The target is ferritin.

Target sequence: MNTNRLSKKIEEILNFQVTKEAEAAQIYLSYGCWADSEGYGGIANFLFRHCQEERDHMMKVMQYIMERGGTVQIKAIKAPPANPKNLQECFEKTFKHEVDNTNAIYDIVNLAHEEKDWATYNFAQWFVKEQIEEEKLVMELLDKLKIAGGPNASNESLLTLDTQLGKEPDSAPLARDASMENPE

Starting minibinder: QERGYDDFDSPLEFFWYYMQRLKEEFGLDEVSVDDFQDIASALYEALEAGEARTFEEAREFVRRLRQ

Modelled complex:
């Protein structure tokens, strides 16, 4: 008896998203290591926290696939991109990655609609809301860097930004709350 | 008072707008994901067939399914 309620296409696109979230986690991890090596300890900690959030997103998709009776496929992931030249490039590339992920989420929503898979449509709405907040967070990082002086930022302004980012809790709804049914 | 079928830009918008209220009223976030799929699919088919065109009609349809 086949208990899998997912179509082949929905199962494939959800598994693609599992891989994409794992790749996102590796990007945040790599940029965090770069930030630490540059002396941006606070920014490094911020990026490491976001690495874990992307892994929580991966787990959330995996749990949904299994809940619908599908099979999760853990695939090889691409190496993260080369280190950014500076904080401006770091945040700009991060924003581009988040937009790319948003578009991947829209593809899931569109396919679920086409197939009248309302459970998957409903599931994906959490990610639609999450991506709005993720993009906004990175836009705010770019705005803070611009206020600090952008390419002409003083060392004092960058140290202030670094300290602030190291201490702030993430104010977005937490991916771990959504990807883990028993958060603590 | 409620926005009807013709007040939305598409059948999907009408369906999903009222589905959010019906999820709350009937506790559909507490049923299994497969039960949610079956309820949502049945409602969407009724909307497409013109068997429900107002929130009250959609609510009554879901109420009958839950009995």
């Amino acid at each position: 008896m086949n208990t899998n309620r997912l179509s082949k296409k929905i199962e494939e696109i959800l598994n693609f998203q599992v891989t994409k979230e794992a790749e996102a986690a590796q990007i945040y991890l790599s940029y965090g290591c770069w930030a630490d090596s540059e002396g941006y300890g606070g920014i490094a900690n911020f990026l490491f926290r976001h690495c874990q959030e992307e892994r929580d997103h991966m787990m959330k998709v995996m749990q949904y696939i299994m809940e619908r009776g599908g099979t999760v496929q853990i695939k090889a992931i691409k190496a993260p991109p080369a280190n950014p030249k500076n904080l401006q490039e770091c945040f700009e590339k991060t924003f581009k990655h988040e937009v790319d992920n948003t578009n991947a989420i829209y593809d899931i929503v569109n396919l679920a609609h086409e197939e009248k898979d309302w459970a998957t449509y409903n599931f994906a709405q959490w990610f639609v809301k999450e991506q709005i907040e993720e993009e906004k967070l990175v836009m705010e990082l770019l705005d803070k860097l611009k206020i600090a002086g952008g390419p002409n930022a003083s060392n004092e302004s960058l140290l202030t930004l670094d300290t602030q980012l190291g201490k702030e809790p993430d104010s977005a709804p937490l991916a771990r709350d959504a990807s883990m049914e028993n958060p603590e | 008072q409620e926005r009807g079928y013709d007040d939305f830009d598409s059948p999907l918008e009408f369906f999903w707008y009222y589905m959010q209220r019906l999820k709350e009223e009937f506790g559909l976030d507490e049923v299994s994901v497969d039960d949610f799929q079956d309820i949502a699919s049945a409602l969407y088919e009724a909307l497409e067939a013109g068997e429900a065109r107002t929130f009250e009609e959609a609510r009554e349809f879901v109420r009958r399914l839950r009995q």

All structures and changes in binding described here are computed from predicted interfaces, not measured.

## Round 1: Val31 and Val33

Mutating the binder's Val31 to Ile and Val33 to Ala raises predicted affinity. Val33, in helix 2, rests against target Glu67 and Arg68. Alanine keeps the Glu67 contact and adds a backbone hydrogen bond to it, perhaps because a smaller side chain allows a closer approach. Loop position 31 has no lasting contact either way. Credit can't be divided, and both mutations enter the working design.

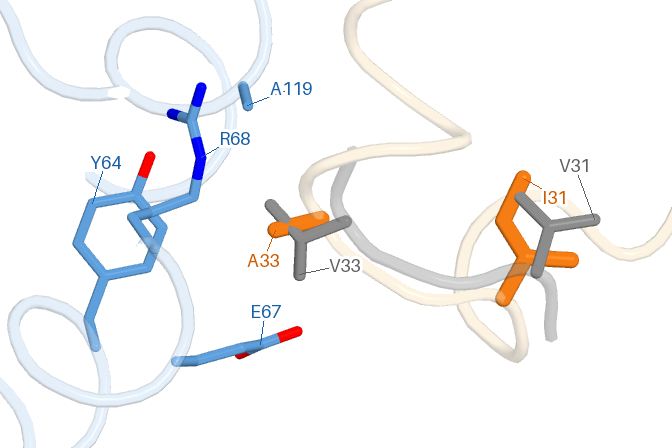
Val33 to Ala and Val31 to Ile, with old side chains gray, new ones orange and target residues, including Glu67 and Arg68, blue. Throughout, dashed lines are the polar contacts of just the one model drawn; the text goes by what most predictions agree on, which may be fewer bonds.

## Round 2: Asp34 and Phe36

Asp34 to Glu with Phe36 to Met is strongly disfavored by the calculation. In helix 2, Asp34 forms a salt bridge with target Arg68, while Phe36 lies against target Trp118, Ala119 and Asn122. The variant cannot be placed reliably, so either the longer acid or the missing ring could be responsible.

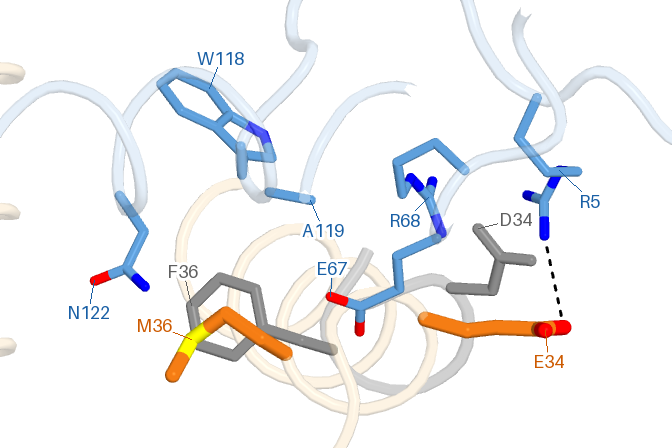
Asp34 to Glu and Phe36 to Met, with target Arg5, Arg68, Trp118 and Asn122.

## Round 3: Glu13

Glu13 to Ala outperforms the working design in silico. Neither side chain at this helix 1 position holds a contact with ferritin, so contacts don't explain the gain, though alanine generally suits helices. The mutation is kept.

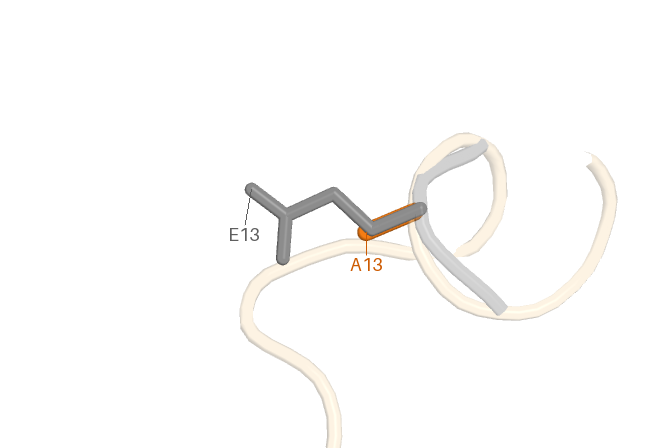
Glu13 to Ala, with no target residue near enough to draw.

## Round 4: Gln37 and Ala40

Predicted affinity falls sharply with Gln37 to Leu and Ala40 to Met. Gln37 hydrogen-bonds to the target backbone at Lys116, Trp118 and Ala119, which leucine's side chain cannot do. Ala40 sits against target Trp118, where methionine may be too bulky. Both explanations are tentative, since no dependable binding pose emerges.

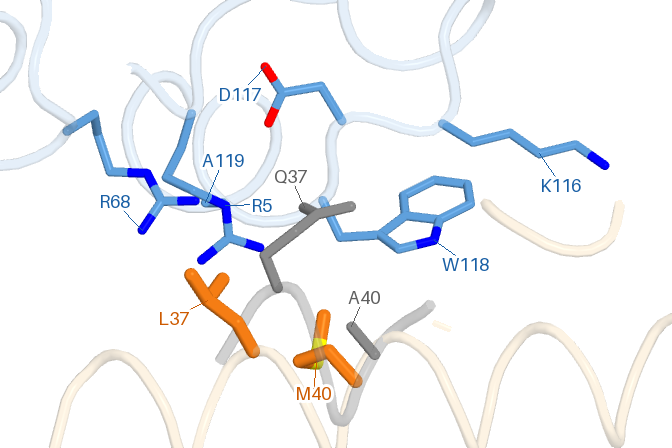
Gln37 to Leu and Ala40 to Met, with target Lys116, Asp117, Trp118 and Ala119.

## Round 5: Ser32 and Asp34

Ser32 to Ala plus Asp34 to Ile is expected to hurt badly. Isoleucine gives up the salt bridge to target Arg68 and only grazes Arg5. The loop serine's faint contact with target Glu67 disappears, as does Ala33's hold there. Binder Gln20 gains a hydrogen bond to target Asn122, apparently too little to compensate.

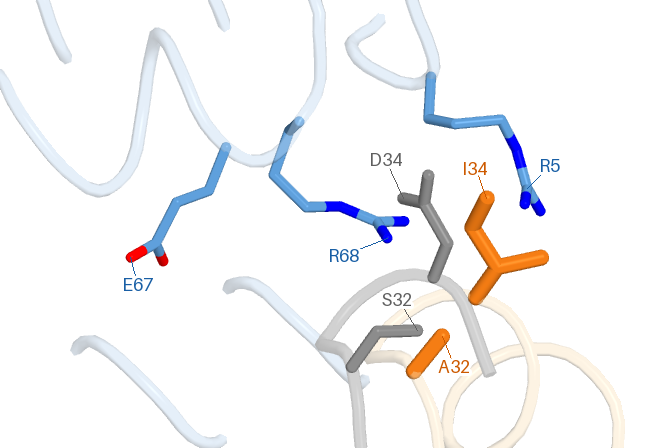
Ser32 to Ala and Asp34 to Ile, with target Arg5, Glu67 and Arg68.

## Round 6: Gln37 and Tyr44

Changing Gln37 to Glu and Tyr44 to His underperforms by a wide margin in silico. Glutamate keeps two backbone partners but loses target Lys116, plausibly because it lacks the amide's hydrogen-bond donor. It also brings negative charge close to target Asp117. Histidine, farther along helix 2, preserves tyrosine's contacts with target Lys116 and Trp118, making position 37 the likelier problem.

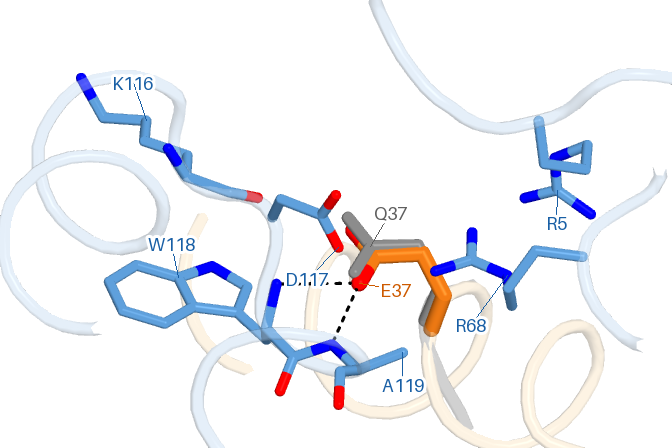
Gln37 to Glu, with target Lys116, Asp117, Trp118 and Ala119.

## Round 7: Asp34 and Tyr44

The calculation heavily disfavors Asp34 to Thr with Tyr44 to Gln. Threonine reduces the salt bridge with target Arg68 to a neutral hydrogen bond and no longer touches Arg5. Glutamine still reaches target Lys116 and Trp118, even hydrogen-bonding to the latter, but offers no aromatic face. Either loss could matter.

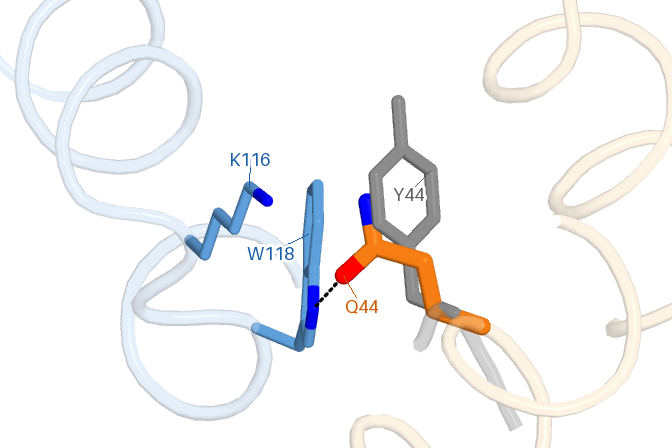
Tyr44 to Gln, with target Lys116 and Trp118.

## Round 8: Leu12 and Ala40

With Leu12 to Phe and Ala40 to Val, predicted affinity falls. Phenylalanine, in helix 1, meets the same target rings as leucine: His113, Trp118 and Tyr121. Valine likewise keeps alanine's contact with Trp118. Unchanged partners leave the drop unexplained, although a branched side chain could crowd position 40.

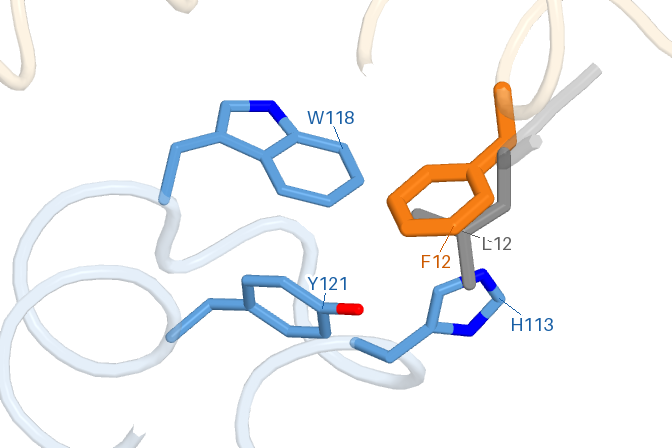
Leu12 to Phe, with target His113, Trp118 and Tyr121.

## Round 9: Phe36 and Gln37

Phe36 to Ser together with Gln37 to Phe is expected to hurt severely. The pair removes both a ring lying against target Trp118 and the amide that grips the adjoining backbone. No trustworthy pose results, which suggests that moving the ring one position along cannot replace these interactions.

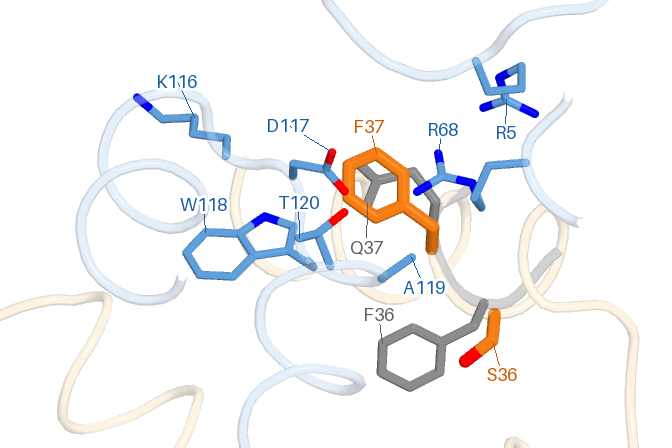
Phe36 to Ser and Gln37 to Phe, overlaid on the earlier pose, with target Lys116, Trp118 and Ala119.

## Round 10: Leu12 and Ser41

Leu12 to Arg and Ser41 to Asp send predicted affinity steeply down. Arginine loses target Tyr121 and places positive charge near target Lys116, whose salt bridge with binder Glu48 disappears. Aspartate, like serine, only brushes the surface. New contacts form elsewhere, but a cation seems poorly suited to this aromatic patch bordered by lysine.

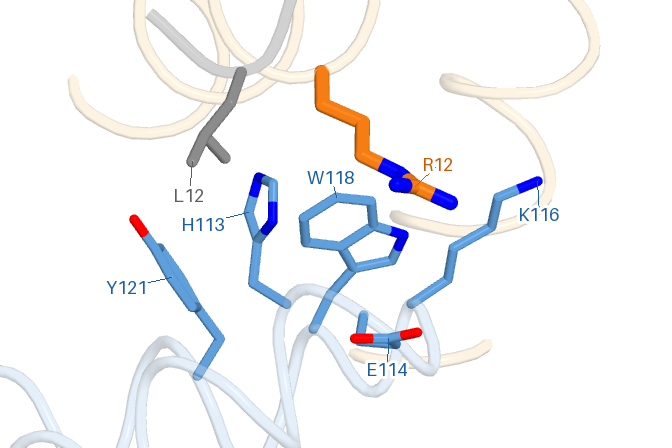
Leu12 to Arg, with target His113, Lys116, Trp118 and Tyr121.

## Round 11: Asp38 and Glu48

The combination of Asp38 to His and Glu48 to Asn greatly underperforms in silico. These helix 2 acids pair with target Arg5 and Lys116 respectively, and neither replacement maintains a contact. Binder Asp34 picks up a salt bridge to Arg5, which apparently doesn't cover the loss.

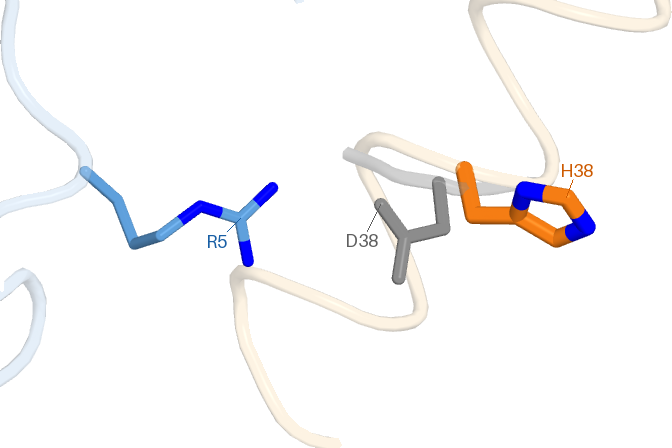
Asp38 to His, with target Arg5.

## Round 12: Lys23

Lys23 to Gln, on its own, is strongly disfavored by the calculation. The helix 1 lysine hydrogen-bonds to target Asn122, which the shorter, neutral glutamine hardly reaches. Binder Glu48 also loses its salt bridge. With only one mutation, the cost belongs to this position, probably reflecting lysine's reach or charge.

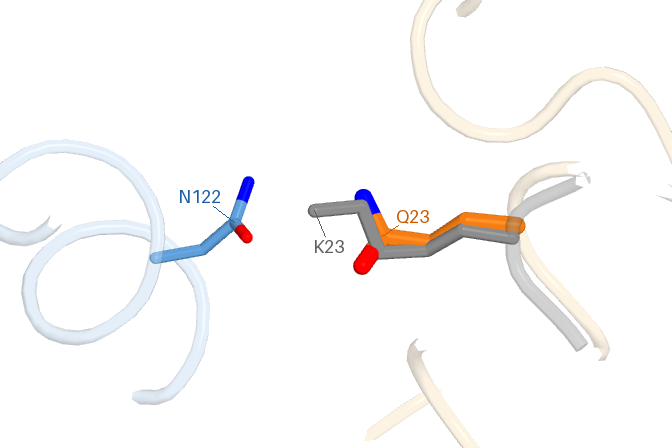
Lys23 to Gln, with target Asn122.

## Round 13: Leu12 and Gln37

Predicted affinity drops far with Leu12 to Ile and Gln37 to Asp. Isoleucine loses target Tyr121. Aspartate gains salt bridges to target Arg5 and Arg68 but, like glutamate earlier, misses the Lys116 backbone and sits near negatively charged Asp117. Extra salt bridges don't guarantee a better prediction.

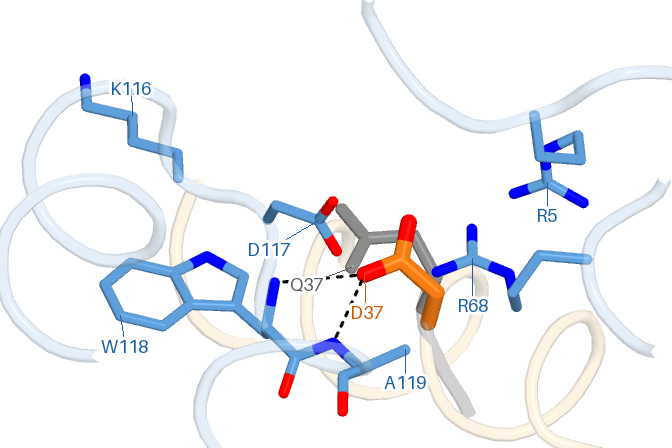
Gln37 to Asp, with target Arg5, Arg68, Lys116 and Asp117.

## Round 14: Trp16 and Glu48

Trp16 to Arg alongside Glu48 to Tyr is expected to hurt greatly. Tryptophan, in helix 1, covers target Tyr121, Asn122 and Gln125, and glutamate pairs with target Lys116. Neither replacement holds a contact. The binder shifts, Leu12 loses target His113 and Trp118, and Lys23 loses Asn122, suggesting that the large ring helps seat this helix.

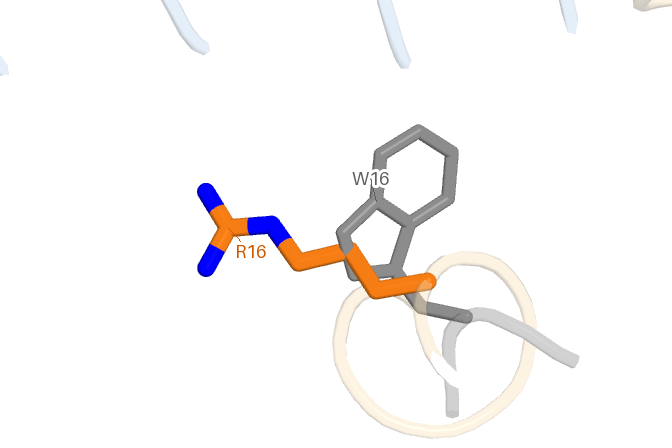
Trp16 to Arg, with the old binder overlaid on the new pose and no target residue near enough to draw.

## Round 15: Ala33 and Asp38

Ala33 to Gln with Asp38 to Ala falls far behind the working design in silico. Glutamine spreads across target Tyr64, Glu67 and Arg68 but forfeits the backbone hydrogen bond, which valine also lacked. Ala38 cannot pair with target Arg5. Binder Asp34 again takes over that salt bridge, without rescuing the prediction.

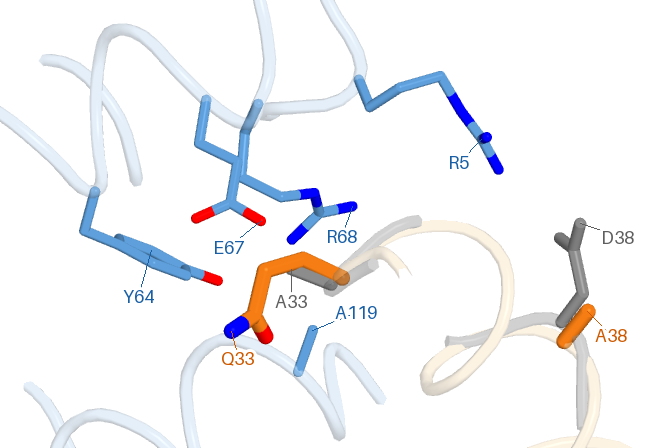
Ala33 to Gln and Asp38 to Ala, with target Arg5, Tyr64, Glu67 and Arg68.

## Round 16: Leu12 and Leu47

Leu12 to Phe with Leu47 to Ile is favored by the calculation. Phenylalanine retains target His113, Trp118 and Tyr121, plausibly suiting their rings, while position 47 in helix 2 has no persistent contact before or after. The gain comes despite losing binder Glu48's salt bridge. Since Phe12 also appeared in round 8, either Val40 hurt there, Ile47 helps here, or both. The pair is kept.

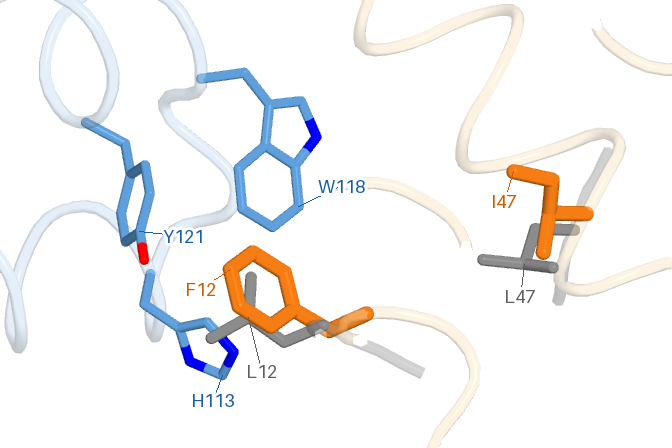
Leu12 to Phe and Leu47 to Ile, with target His113, Trp118 and Tyr121.

## What the predictions favor

The best design carries Phe12, Ala13, Ile31, Ala33 and Ile47, with a confidently modelled interface and much higher predicted affinity than the start.

Final sequence: QERGYDDFDSPFAFFWYYMQRLKEEFGLDEISADDFQDIASALYEAIEAGEARTFEEAREFVRRLRQ

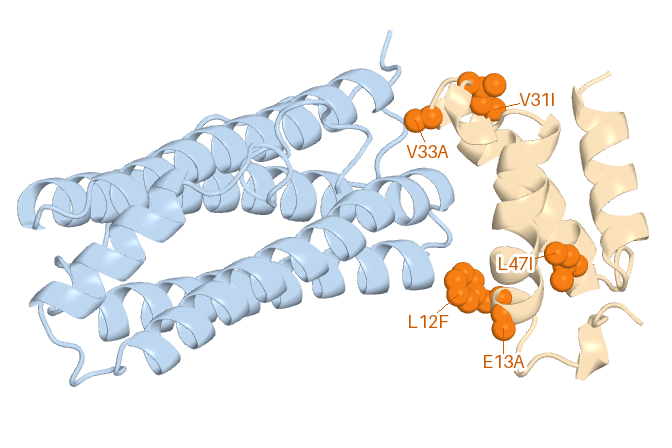
The final complex, with ferritin pale blue, the binder pale orange and mutated side chains as orange spheres.

The predictions favor surrounding target Trp118 with nonpolar surface from binder Phe12, Phe15, Phe36, Tyr44 and a small Ala40, while Trp16 covers target Tyr121 and Asn122. Polar contacts look more exacting: a neutral glutamine at binder position 37 for the target's loop backbone, lysine at 23 for target Asn122, and aspartates at 34 and 38 for target Arg68 and Arg5. Alanine at 33 appears to permit a backbone bond to target Glu67, whereas binder Glu48's salt bridge seems dispensable.

Most of these preferences are inferred from paired mutations. With that caveat, the predictions argue against acids or hydrophobic residues at binder position 37, arginine at 12 or 16, extra bulk at 33 or 40, and removing the acids that face the target's arginines.